# A helical minibinder against uridine kinase

The surface that this binder covers on uridine kinase from Eubacteriales lies near the target's N-terminus. It consists of two helical stretches and adjoining loops, where nonpolar side chains sit among charged ones. The binder, 75 residues long, meets it with helix 3, helix 4 and the loop between them.

Target sequence: MDYCGAITNYREVFHAVEKLRKRESPCIVAIDGMCGSGKSFLADLLAKTFDSNVFHMDDYFLPPEMKTEERLAKPGENVHYERFKKEILEAVVRKETVVCRPYLCGLQKYGGERRAEPKKLTIIEGVYCLHPELRDYYTLKVFLSVDDKVQRERILCRNGEEKLEQFINQWIPLENLYFEQLGIKDLCDIVVDTTHFG

Starting binder: MDLEEKLRSMSKEEAKEEMKKIVKELIKEIDNKRRKKELENFYEYLDYADNKDTIIEIFIHKLKKVLKELKKQKQ

A model of the two together, with the target as the first chain:
Amino acid sequence: MDYCGAITNYREVFHAVEKLRKRESPCIVAIDGMCGSGKSFLADLLAKTFDSNVFHMDDYFLPPEMKTEERLAKPGENVHYERFKKEILEAVVRKETVVCRPYLCGLQKYGGERRAEPKKLTIIEGVYCLHPELRDYYTLKVFLSVDDKVQRERILCRNGEEKLEQFINQWIPLENLYFEQLGIKDLCDIVVDTTHFG
Amino acid sequence: MDLEEKLRSMSKEEAKEEMKKIVKELIKEIDNKRRKKELENFYEYLDYADNKDTIIEIFIHKLKKVLKELKKQKQ
Repeated sequence: MDYCGAITNYREVFHAVEKLRKRESPCIVAIDGMCGSGKSFLADLLAKTFDSNVFHMDDYFLPPEMKTEERLAKPGENVHYERFKKEILEAVVRKETVVCRPYLCGLQKYGGERRAEPKKLTIIEGVYCLHPELRDYYTLKVFLSVDDKVQRERILCRNGEEKLEQFINQWIPLENLYFEQLGIKDLCDIVVDTTHFG
Repeated sequence: MDLEEKLRSMSKEEAKEEMKKIVKELIKEIDNKRRKKELENFYEYLDYADNKDTIIEIFIHKLKKVLKELKKQKQ
């Protein structure tokens, strides 16, 4: 795979990260956006380019006992932002080793301990990462969008038909509520439409 | 010492400059437009890239492809 060619699609992001990582310490870049928009790919591309730690919101979804009707009714409350803040963001801003335990949503259990030494650049990737309790930690906020048709095609290719139906009926509506009610796209410094990316 | 060993023994900045010089010369020699574009993209990547081991790994992989192409060109 030619990662180097992909940089041309994200030049604004790369330019911003290059400048900020030299000026800010720590530099924390958040990548929010629609599922199927390529958030994980951009995070990986940045991590291969810049020496960085990467943390994923997918490791911080709620365990079943926290998925109450009250909690899930609030936009962006499907993530354990309290734990993400305490385990990840507080350590990053203090320039301390991050010690954290991913929640393995598919297995409904916590994984083993992960340790990450401080680095100049930290990348936070995942929908909901711009939750009100998290967003003020970030140096740069990036939103990735994709047209609905292309989104569905990408999810189908990645996850299969059964999962696509779950995304359409459950996850995408929750994400859209979050984006709309909290004005997530408007909060971001850079918006990238990935619809026509290969 | 082969090229990969030489690059790994250099500082990151020295290795980047050496790779830039090599890539710039290869761009002049390669006729294949796809391979030329890939080299140009790698040249730009070197301006951003911060992980020496990753940069060298990518460079060596690309170099092998380009050298095969140049051999075909000169037949």

None of these binders has been made or tested, and all structures and binding effects are predictions. Each candidate is built on the template, the best design up to that point, and compared with it. Residues belong to the binder unless labelled as the target's.

## 1. E44L, Y45I and D50E

In helix 3, E44 forms a salt bridge with target R11, while Y45 lies against target C4, I7 and T49 and hydrogen-bonds to the target K48 backbone. In the loop, D50 pairs with target R21 and contacts target T49 and F50.

The predicted affinity conferred by these edits trails that of the template. No reliable pose emerges. Losing a charge and an aromatic ring may outweigh anything the longer loop acid offers.

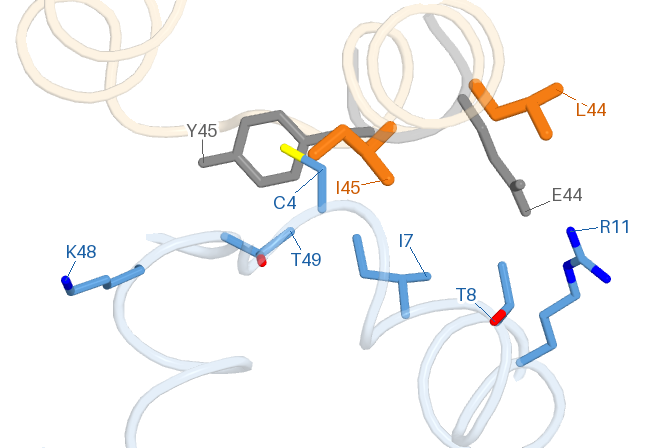
Y45I and E44L overlaid on the template's pose, with old side chains gray, new ones orange and target C4, I7, R11 and T49 blue. These views use one predicted model apiece and draw its polar contacts as dashes; the text goes by what most predictions agree on, which may be fewer bonds.

## 2. Y48R and D50Y

Y48, in helix 3, rests on target F14, E18 and F50, near the bridge between D50 and target R21.

This variant is dropped, as it is predicted to bind worse. Its placement is uncertain, but arginine is probably a poor partner for two phenyl rings, and tyrosine cannot supply a salt bridge.

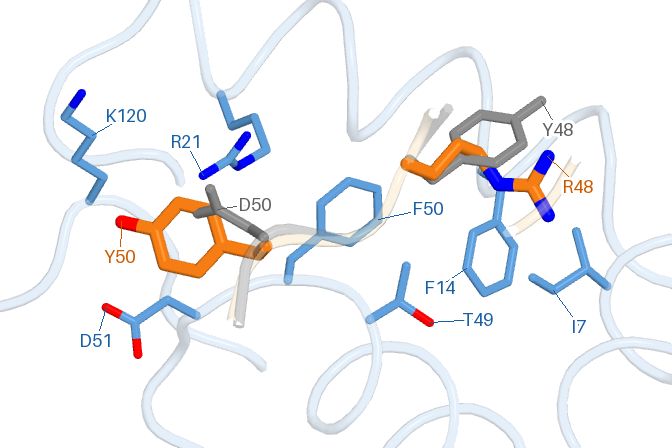
D50Y and Y48R overlaid on the template's pose, near target F14, R21 and F50.

## 3. T54W and K65M

Both positions are in helix 4. T54 only grazes target K48, and K65 has no lasting target contact.

Predicted affinity rises, and the variant becomes the template. W54 lies against target Y3 and K48, while M65 still lacks a steady partner. Y45 gains a hydrogen bond to target T49, and I58 reaches target C4. The broad indole plausibly covers surface that threonine could not, although the edits are not assessed separately.

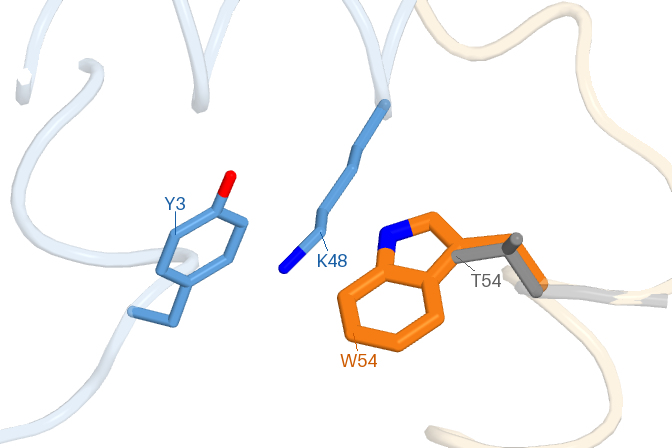
T54W beside target Y3 and K48.

## 4. F42Q and E44S

F42, in helix 3, just brushes target C4, and E44 pairs with target R11.

Of the two designs, the template is the better predicted binder by far. The variant finds no dependable pose. Serine is short and neutral, so loss of the salt bridge is a likely cause, though F42Q may contribute.

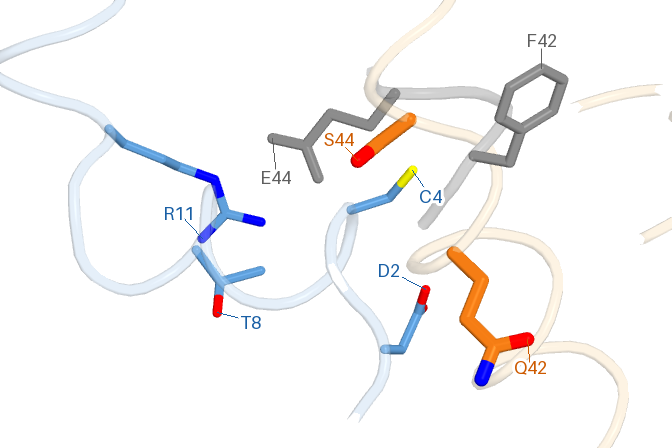
F42Q and E44S overlaid on the template's pose, near target C4, T8 and R11.

## 5. F42V and D50E

F42 has only its marginal contact with target C4. D50 bridges to target R21, rests on target F50 and shares a backbone hydrogen bond with target T49.

The computed affinity far exceeds that of the template, and both edits are carried forward. E50 keeps the aspartate's contacts and adds a hydrogen bond to the target D51 backbone, while V42 has no steady contact. The binder also shifts: N41 leaves target C4 and G5 to hydrogen-bond with target T8 and R11, Y45 leaves target C4, and E44 gains a hydrogen bond to target H15. The longer acid and smaller residue 42 may together allow a better seating. D50E also appears in candidate 1, so its company evidently matters.

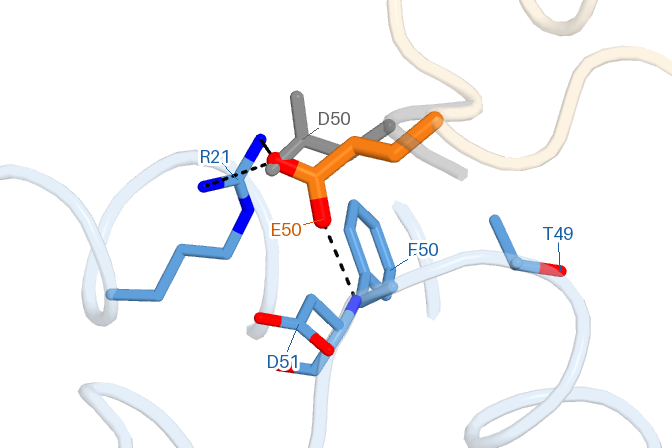
D50E among target R21, T49, F50 and D51.

## 6. E38K and E50D

E38, in helix 3, lies at the fringe of target T8. E50 reaches both target R21 and the target D51 backbone.

The variant is set aside, with much weaker predicted binding and no trustworthy pose. Aspartate may be too short for the shifted arrangement, but the charge reversal at 38 could also be responsible.

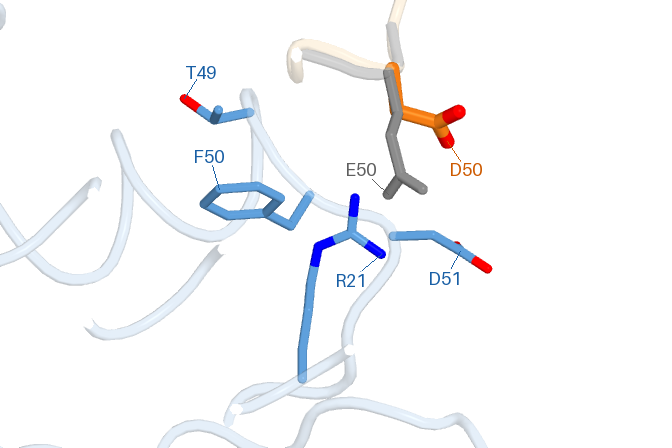
E50D overlaid on the template's pose, near target R21, T49, F50 and D51.

## 7. E44W and Y48W

E44 makes polar contacts with target R11 and H15, and Y48 covers target F14, E18, T49 and F50.

Modelled affinity falls sharply. W44 lies against target R11, F14 and H15, W48 keeps the tyrosine's partners, and N51 gains a hydrogen bond to the target K48 backbone. The added bulk apparently fails to replace the glutamate's salt bridge and hydrogen bond.

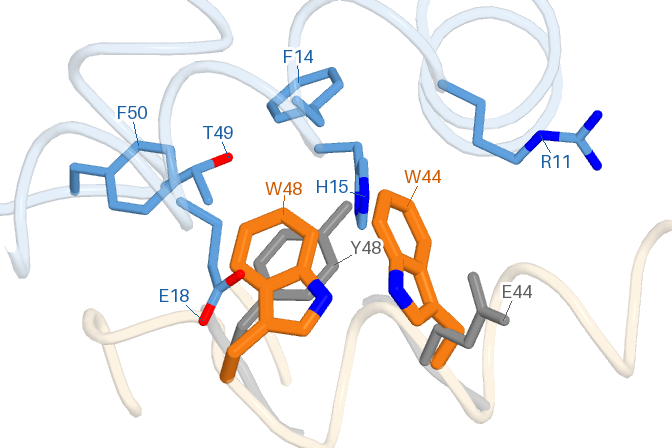
Y48W and E44W against target R11, F14, H15, E18 and F50.

## 8. N41Q and Y45I

N41, in helix 3, hydrogen-bonds to target T8 and R11. Y45 contacts target I7, F14 and T49, with a hydrogen bond to the threonine.

Between template and variant, the prediction strongly favors the template. Q41 keeps the bond to target T8 and touches target C4, but loses target R11. I45 reaches only target C4 and I7, and E50 loses its bond to target D51. New contacts, W54 with target T49 and K62 with target D2, seem not to compensate.

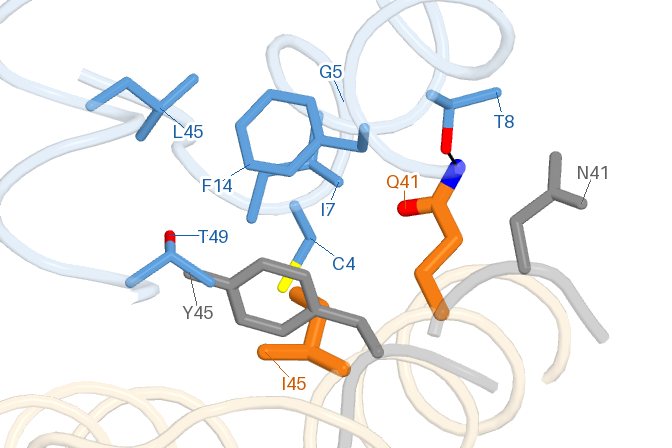
Y45I and N41Q near target C4, I7, T8, F14 and T49.

## 9. E44N, Y45F and N51D

E44 engages target R11 and H15, Y45 hydrogen-bonds to target T49, and N51 in the loop skims target K48 and T49.

The affinity predicted for these edits lags far behind the template's, and no clear pose results. Though modest in shape, they remove the charge at 44 and the hydroxyl at 45, either of which could matter.

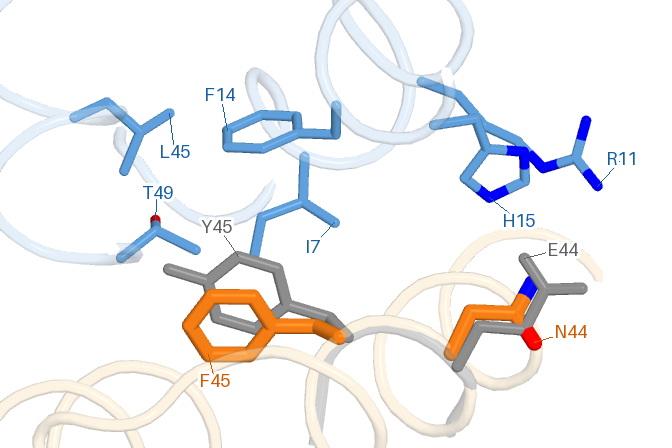
Y45F and E44N overlaid on the template's pose, near target R11, F14, H15 and T49.

## 10. E38R and E44I

E38 scarcely meets target T8, whereas E44 binds target R11 and H15.

This variant is not kept, since it is expected to bind less well. R38 forms a salt bridge with target D2, but I44 has no stable contact and N41 loses its bond to target R11. A new ion pair at the edge seems worth less than the network around that arginine.

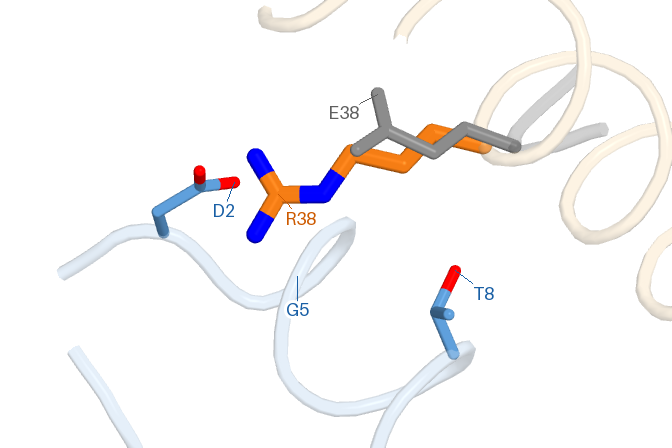
E38R near target D2, G5 and T8.

## 11. E38Q, E44K and I58V

E38 borders target T8, E44 pairs with target R11, and I58 in helix 4 sits against target Y3 and I7.

Predicted affinity drops steeply, and the pose is unresolved. Lysine at 44 would face a like charge, and valine may thin the nonpolar contact at 58.

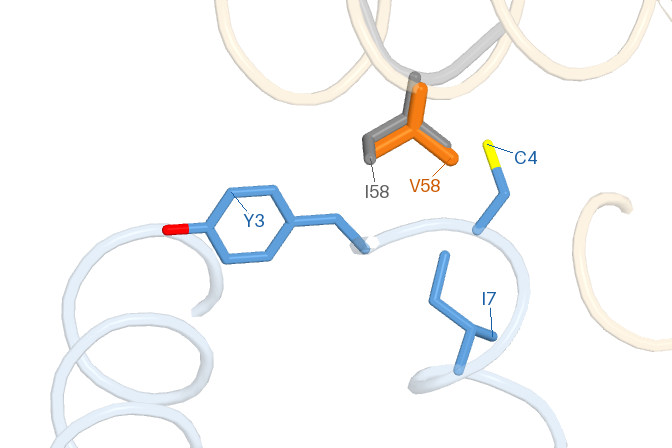
I58V overlaid on the template's pose, near target Y3, C4 and I7.

## 12. E38D, N41Q and Y48A

E38 hardly touches the target, N41 bonds to target T8 and R11, and Y48 spans target F14 and F50.

The stronger binder of the pair is computed to be the template, by a wide margin. No firm pose appears. Alanine would leave the target's aromatic patch uncovered, and N41Q may again disturb the bond to target R11.

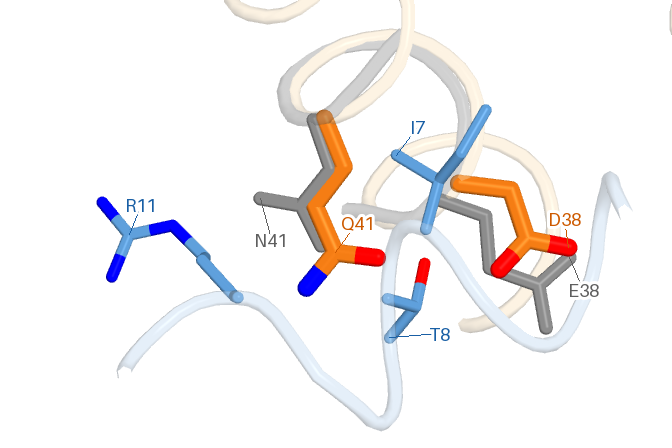
N41Q and E38D overlaid on the template's pose, near target I7, T8 and R11.

## 13. E44D and E50D

These glutamates form the salt bridges to target R11 and R21, respectively.

The modelled affinity with two aspartates falls far short of the template's, with no settled pose. Both charges survive, but each side chain is a methylene shorter, which suggests that reach matters at one or both sites.

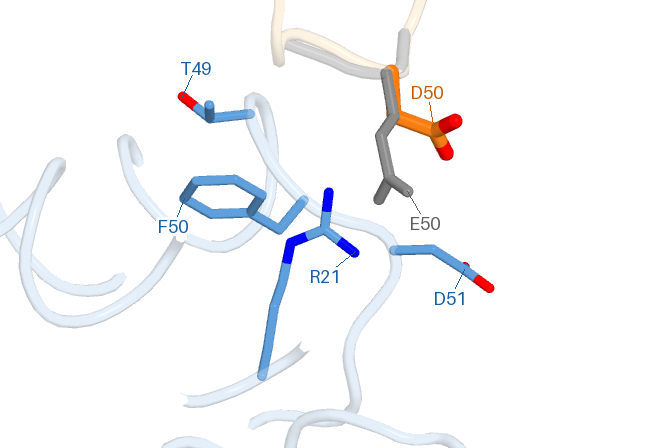
E50D overlaid on the template's pose, beside target R21, T49, F50 and D51.

## 14. Y45R and I58F

Y45 lies on target I7, F14 and T49, and I58 on target Y3 and I7.

The variant is discarded, being predicted to bind much worse. Its placement is unreliable. Arginine would bring charge into a largely nonpolar site, and phenylalanine might crowd the same area.

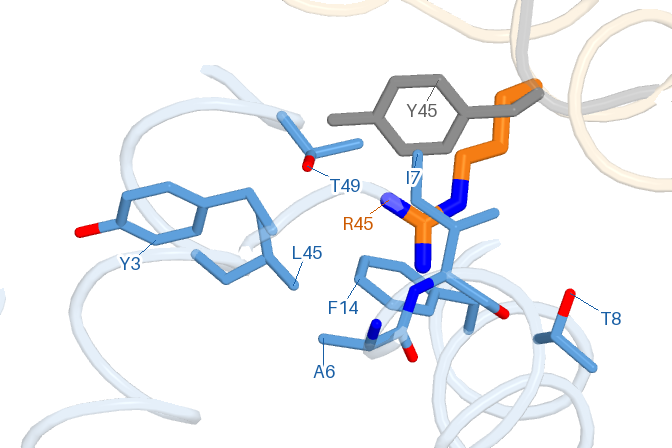
Y45R overlaid on the template's pose, near target I7, F14, L45 and T49.

## 15. A49L and E50L

In the loop, A49 lightly touches target T49, and E50 links target R21 with the target D51 backbone.

Computed affinity declines greatly, and no convincing pose remains. Leucine can make neither of the glutamate's polar side-chain contacts, a plausible cause, while extra bulk at 49 may strain the loop.

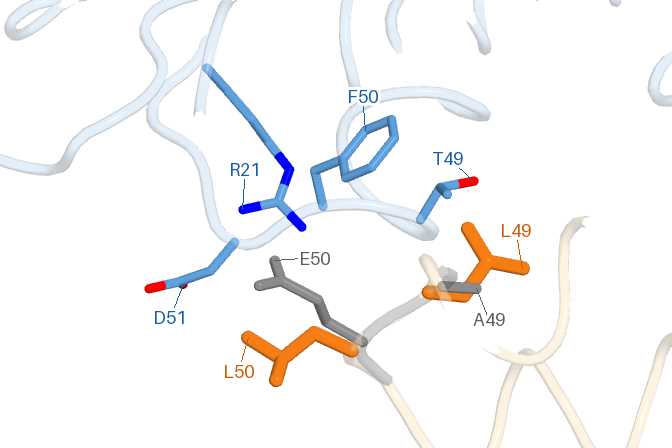
E50L and A49L overlaid on the template's pose, near target R21, T49, F50 and D51.

## 16. Y45K and K62I

Y45 occupies the site formed by target I7, F14 and T49. K62, in helix 4, leans on target C4.

Of the two, the template is expected to bind far better. The variant has no well-defined pose. A flexible, charged lysine probably replaces the ring poorly, and the effect of K62I cannot be separated.

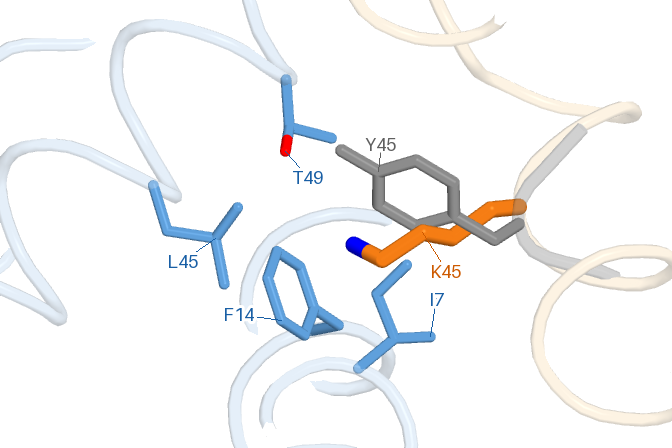
Y45K overlaid on the template's pose, near target I7, F14, L45 and T49.

## 17. E44Y, Y45A and E50M

E44 and E50 pair with target R11 and R21, and Y45 rests on target I7, F14 and T49.

The predicted affinity after these edits is far below the template's, and the pose is uncertain. Removing both acids and the ring probably leaves too little to anchor the binder.

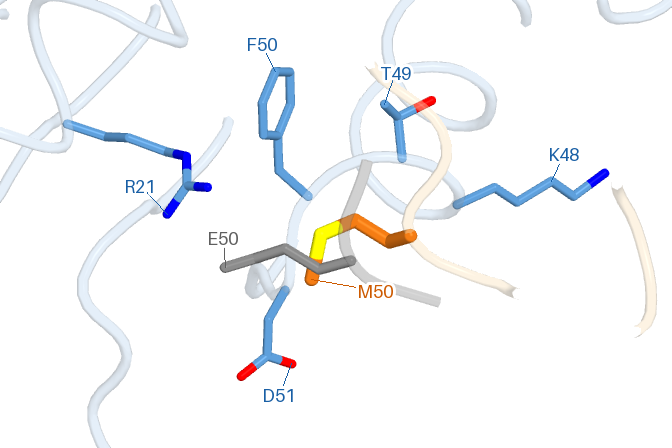
E50M near target R21, K48, T49, F50 and D51.

## 18. E38Q, Y45W and K62I

E38 grazes target T8, Y45 contacts target I7, F14 and T49, and K62 touches target C4.

This variant is kept, with far stronger predicted binding. W45 retains the tyrosine's partners and the hydrogen bond to target T49. Q38 lies on target C4 and T8, and I62 on target Y3 and C4. R35 gains a salt bridge to target D2, V42 meets target C4 and E44 settles against target H15, although W54 leaves target Y3 and L45.

Tryptophan, like tyrosine, combines an aromatic face with a hydrogen-bond donor, a pairing that the other replacements at 45 lack. E38Q and K62I each appeared in a losing candidate, possibly masked by the accompanying edits, so no single edit can take the credit.

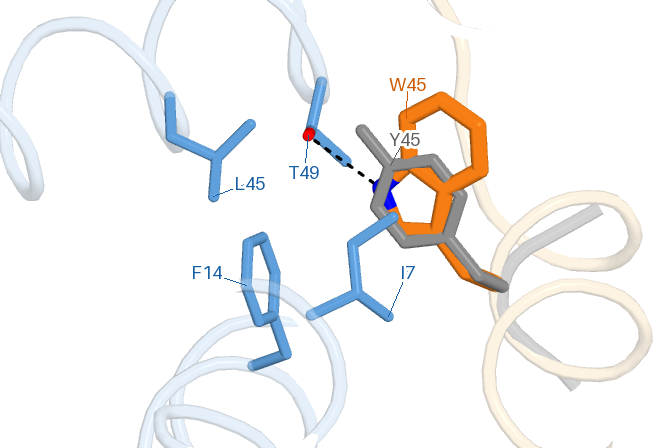
Y45W against target I7, F14, L45 and T49.

## What the target asks of a binder

Candidate 18 is the best design overall, predicted to bind far better than the starting binder through a confidently modelled interface. It carries E38Q, F42V, Y45W, D50E, T54W, K62I and K65M.

Final binder: MDLEEKLRSMSKEEAKEEMKKIVKELIKEIDNKRRKKQLENVYEWLDYAENKDWIIEIFIHILKMVLKELKKQKQ

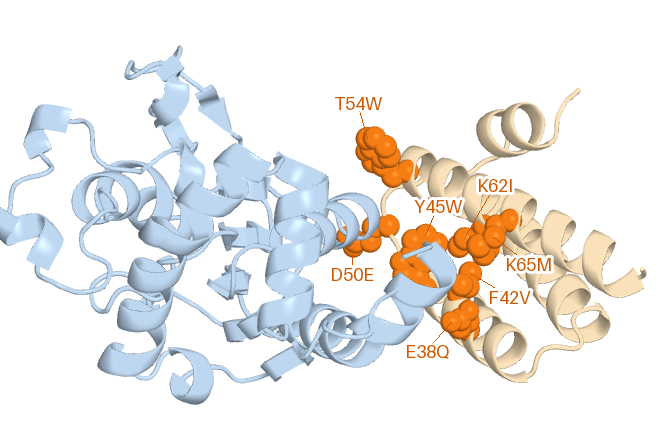
The whole final complex, with the target pale blue, the binder pale orange and side chains that differ from the start as orange spheres.

The predictions favor two aromatic residues flanked by two acids. Position 45 suits a ring that can also hydrogen-bond, as tryptophan does against target I7, F14 and T49, while Y48 covers target F14 and F50. Glutamate at 44 serves target R11 and H15, supported by N41 at target T8 and R11. Glutamate at 50 reaches target R21 and the target D51 backbone, and N51 hydrogen-bonds to the nearby target backbone.

Around this core, the models favor uncharged side chains over target Y3, C4 and K48, supplied by Q38, V42, W54, I58, I62 and M65, with R35 pairing with target D2.

Since edits always came in groups, the cautions rest on recurring patterns. The predictions argue against replacing E44, shortening or neutralizing E50, lengthening N41, or putting small, aliphatic or charged residues at 45 or 48.